# Mutating a nanobody against a phytocyanin domain

The target was a phytocyanin domain-containing protein from the BOP clade of grasses: MWRCLCMSMLFKYSPSAHNVVAVNAAGYKSCSAPRGAKVYKSGSDRVTLARGTNYFICSFPGHCQAGMKIAVTAA

The starting binder was a nanobody of 121 residues: QVQLVESGGGLVQAGGSLRLSCAASGFTEGILLVAWYRQAPGKEREWVAAIIIKGGTTRYADSVKGRFTISRDNAKNTVYLQMNSLKPEDTAVYYCNVLKRTSGPLPKDYWGQGTQVTVSA

The site comprised a target loop around S14 to H18 and a stretch from F60 to I70, where H63, Q65 and A66 were helical and K69 and I70 lay in a strand. Nanobody CDR1 and CDR2 covered target P61 to A66, CDR3 reached target H18 and G67 to I70, and the framework met target S14, S16, A17, F60 and P61.

Numbering is sequential along each chain, not by an antibody scheme, and residues not marked as the target's belong to the nanobody. All structures and effects on binding were computed, so they are plausible estimates rather than measurements. Each design was made from, and compared with, the best so far, called the reference.

## 1. D109N

D109N brought a large decline in predicted affinity. In CDR3, D109 hydrogen-bonded to target H18. Asparagine kept that bond and touched target A17, which Y37 no longer reached. Since the bond survived, the negative charge may have mattered.

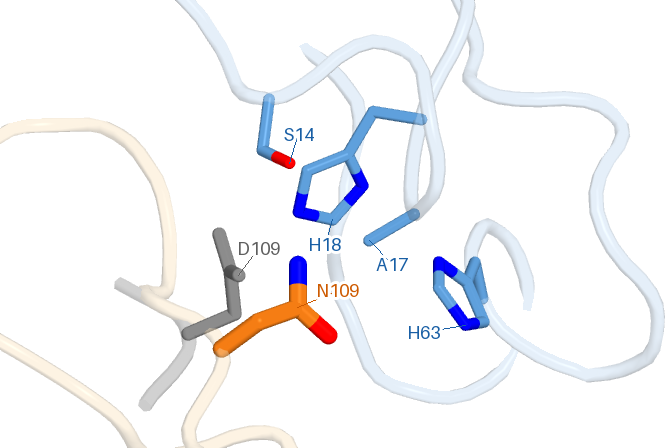
D109N, with the old side chain gray, the new one orange, and target S14, A17, H18 and H63 blue. These views use one predicted model apiece and draw its polar contacts as dashes; only those that persist from model to model count as bonds in the text.

## 2. R59G

The R59G variant was predicted to associate less readily than the reference. In CDR2, R59 rested against target P61, whereas glycine made no lasting contact. The proline ring probably benefited from a covering side chain.

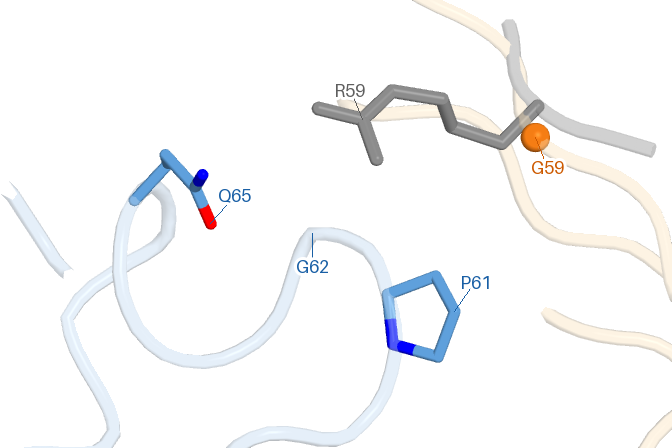
R59G beside target P61, G62 and Q65.

## 3. N97W

Under N97W, the modeled interface became much weaker. N97, at the base of CDR3, only grazed target A17, while tryptophan lay against both target A17 and H63. The added contact did not help, perhaps because the large ring crowded the site.

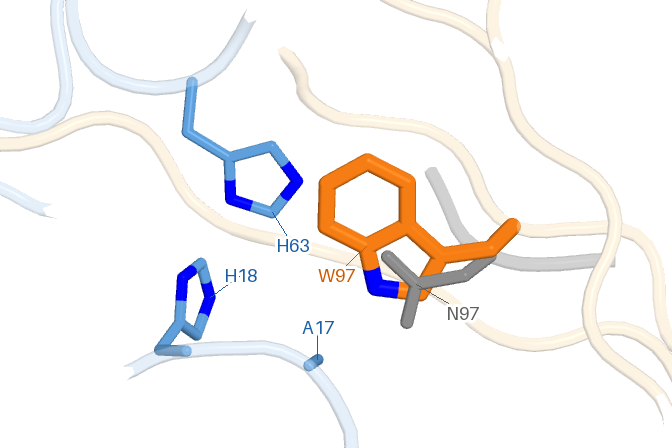
N97W with target A17, H18 and H63.

## 4. L33M

The L33M variant showed reduced predicted binding. At this CDR1 position, both side chains met target G62, H63 and A66, so the contacts did not explain the decline. Branched leucine may have fitted better than flexible methionine.

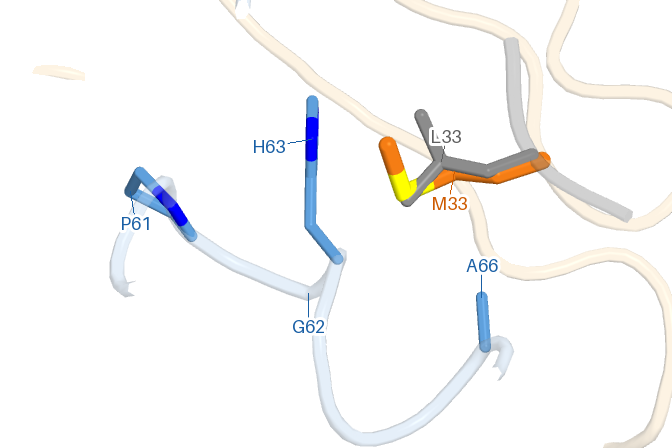
L33M near target P61, G62, H63 and A66.

## 5. L32F

When L32F was modeled, the complex was destabilized. L32 in CDR1 touched target A66, and phenylalanine also reached target Q65. However, L33 lost target A66, and both P105 and L106 lost target I70, suggesting that the rigid ring shifted the binder.

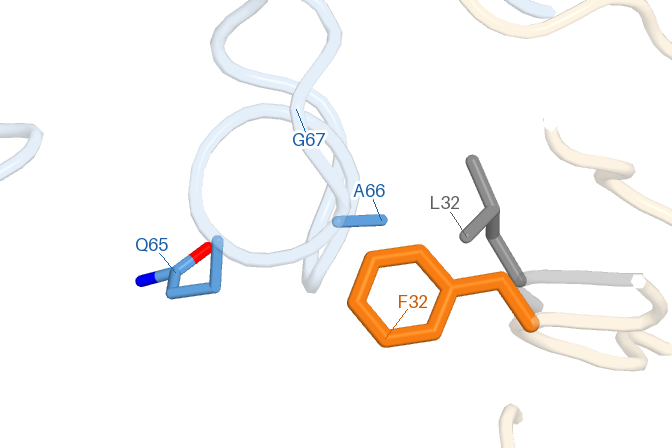
L32F beside target Q65, A66 and G67.

## 6. L99Y

With L99Y, predicted affinity fell far below the reference. L99 in CDR3 made a hydrophobic contact with target M68. The tyrosine variant could not be placed reliably on the target, so a poor fit of its larger, more polar ring remained a conjecture.

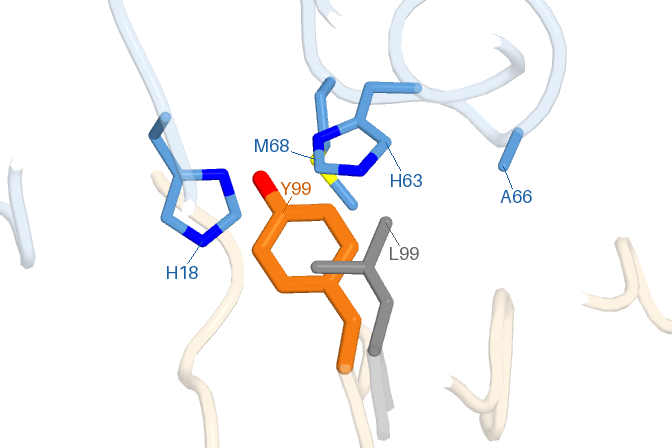
L99Y with target H18, H63, A66 and M68.

## 7. P107A

The P107A variant was expected to bind less readily. P107 in CDR3 lay across target G67 and M68, but alanine merely brushed the latter. I52 gained target Q65 and A66, while L106 lost target I70. Proline probably supplied both contact surface and loop rigidity.

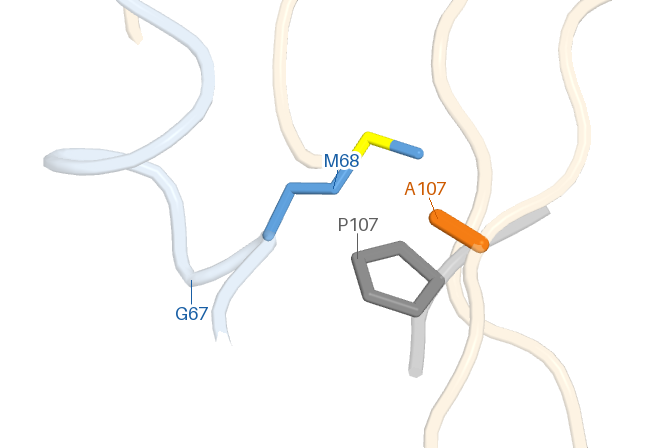
P107A near target G67 and M68.

## 8. I52L

Under I52L, the predicted interface became stronger, and this design became the reference. I52 in CDR2 touched target G62, and leucine added target A66. Moving the branch one carbon outward apparently helped the side chain reach the alanine's methyl group.

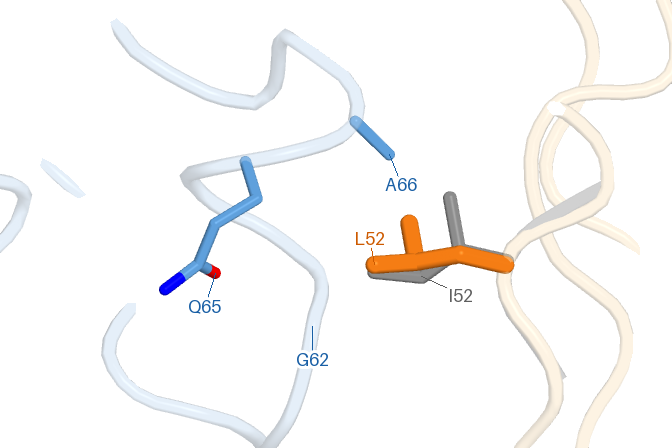
I52L beside target G62, Q65 and A66.

## 9. P107K

The P107K variant showed greatly reduced computed binding. Lysine retained target G67 and M68, yet L32, Y37 and R45 lost target A66, A17 and S16, respectively. As with alanine, removing proline's backbone constraint may have changed how the binder sat.

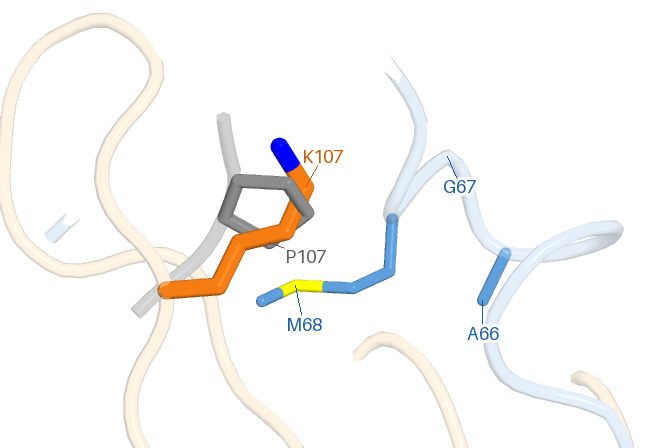
P107K with target A66, G67 and M68.

## 10. L106A

When L106A was modeled, the complex was strongly destabilized. L106 in CDR3 spanned target M68, K69 and I70. Alanine reached only the methionine, with which L99 lost contact. A methyl group was probably too short to cover the target strand.

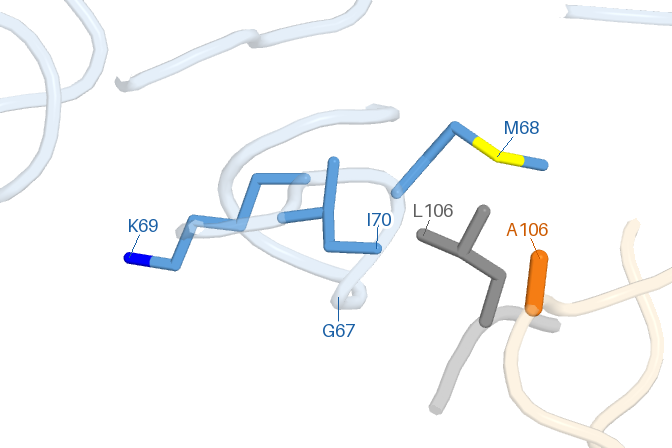
L106A near target G67, M68, K69 and I70.

## 11. L52M

L52M left predicted affinity about level with the reference, which kept L52. Methionine preserved the contacts with target G62 and A66 and added target Q65. Elsewhere, W111 gained target S16 and L99 lost target M68, changes that may have offset one another.

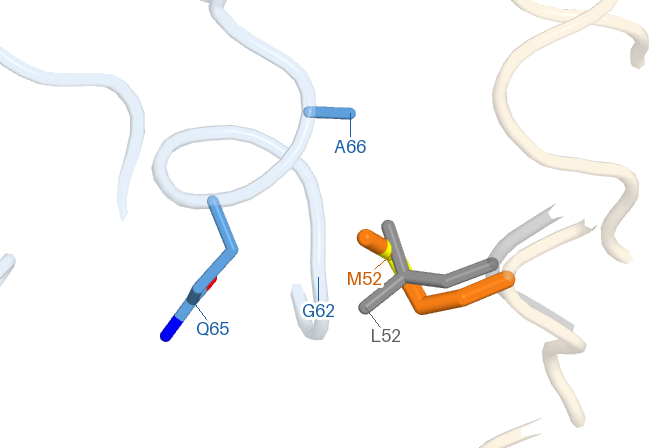
L52M beside target G62, Q65 and A66.

## 12. L32I

The L32I variant was predicted to associate far less readily. Isoleucine still touched target A66, but L52 lost target G62 and A66, and L99 lost target M68. Branching next to the backbone may have distorted CDR1 and disturbed the neighboring loops.

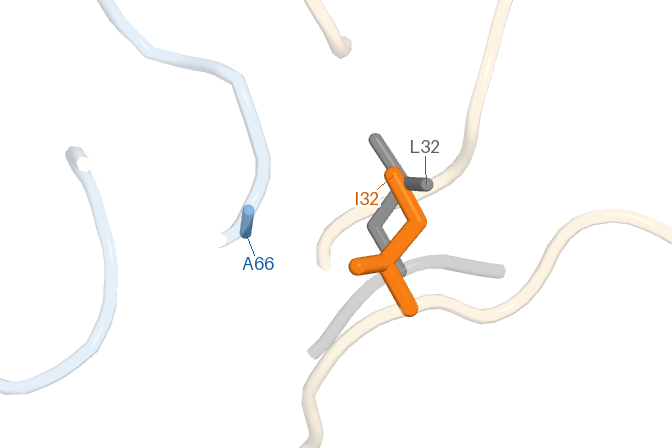
L32I with target A66.

## 13. L32R

Under L32R, the computed interface grew stronger, and the mutation joined I52L in the reference. Arginine kept leucine's contact with target A66 and added a hydrogen bond to its backbone. W47 gained target F60, while R45 lost its packing against target S16. The new bond, which leucine, isoleucine and phenylalanine side chains cannot form, plausibly accounted for the gain.

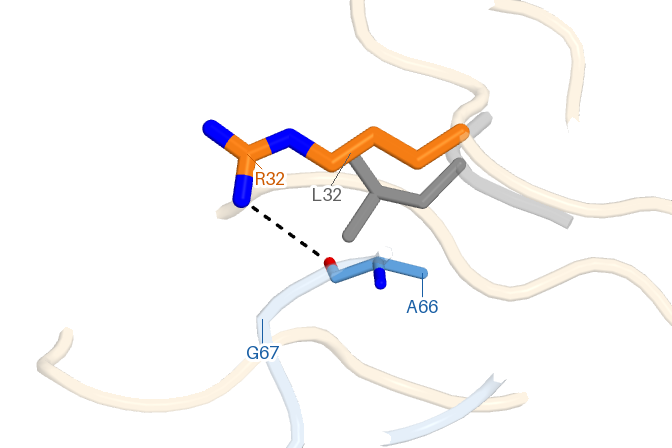
L32R near target A66 and G67.

## 14. R59H

The R59H variant showed improved predicted binding and became the reference. Histidine, like arginine, rested on target P61, and P105 gained contact with target I70. A compact ring may have suited the proline better than a long, flexible chain, although the local contacts did not distinguish them.

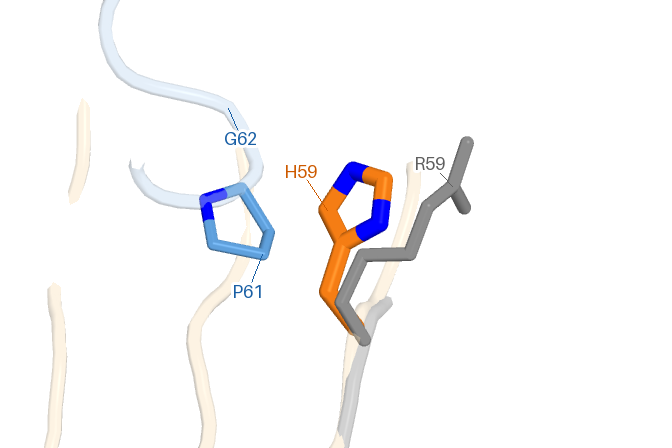
R59H beside target P61 and G62.

## 15. L99G

When L99G was modeled, the complex lost much of its stability. In this reference, L99 touched target H63 and M68, whereas glycine held neither, and L106 lost target M68 and K69. Y37 gained a hydrogen bond to the backbone of target A17, and R45 exchanged its bond to target S16 for packing. Removing leucine probably left a cavity that unsettled CDR3.

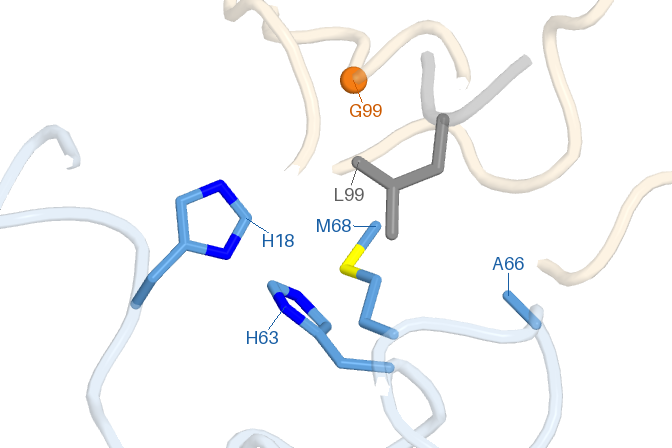
L99G with target H18, H63, A66 and M68.

## 16. L99K

L99K produced a steep decline in predicted affinity. No dependable arrangement of the complex emerged, so lysine's contacts were unknown. Placing a charge where leucine had met target H63 and M68 was presumably costly.

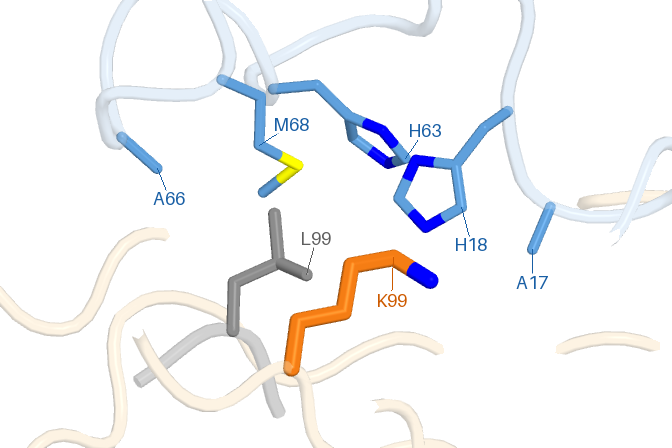
L99K near target A17, H18, H63, A66 and M68.

## The final design and the target's preferences

The best design carried L32R, I52L and R59H. Its interface was modeled with confidence, and it was predicted to bind far better than the starting nanobody.

Its sequence was: QVQLVESGGGLVQAGGSLRLSCAASGFTEGIRLVAWYRQAPGKEREWVAAILIKGGTTHYADSVKGRFTISRDNAKNTVYLQMNSLKPEDTAVYYCNVLKRTSGPLPKDYWGQGTQVTVSA

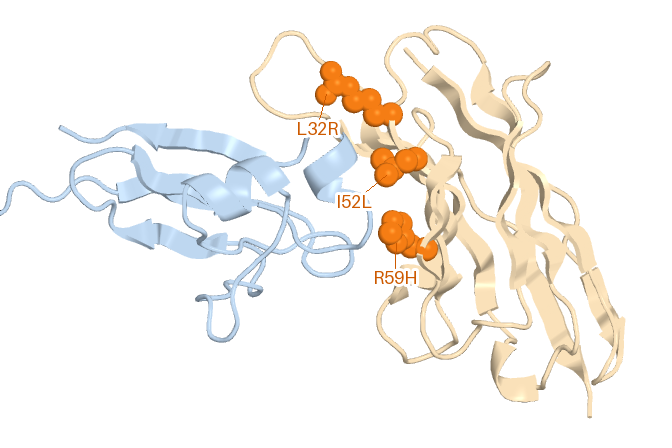
The final complex, with the target pale blue, the binder pale orange, and the side chains changed by L32R, I52L and R59H as orange spheres.

The predictions favored a nonpolar CDR3 surface around target M68: leucine at 99, leucine at 106 reaching toward the strand, and proline at 107. Around the target helix, they favored leucine at 33, leucine or methionine at 52, and arginine at 32 bonding to the backbone of target A66. Histidine at 59 suited target P61, and aspartate at 109 suited target H18. Framework residues Y37, R45, W47 and W111, along with P105 in CDR3, completed the interface but were not varied.

The predictions disfavored cutting positions 59, 99, 106 or 107 down to a minimal side chain, placing large aromatic rings at 32, 97 or 99, and introducing lysine at 99 or 107. Isoleucine at 32, methionine at 33 and asparagine at 109 also fared poorly, despite resembling the residues they replaced. Additional contact alone was an unreliable guide, and the favored mutations each preserved the position's existing target partner while adjusting its shape or hydrogen bonding.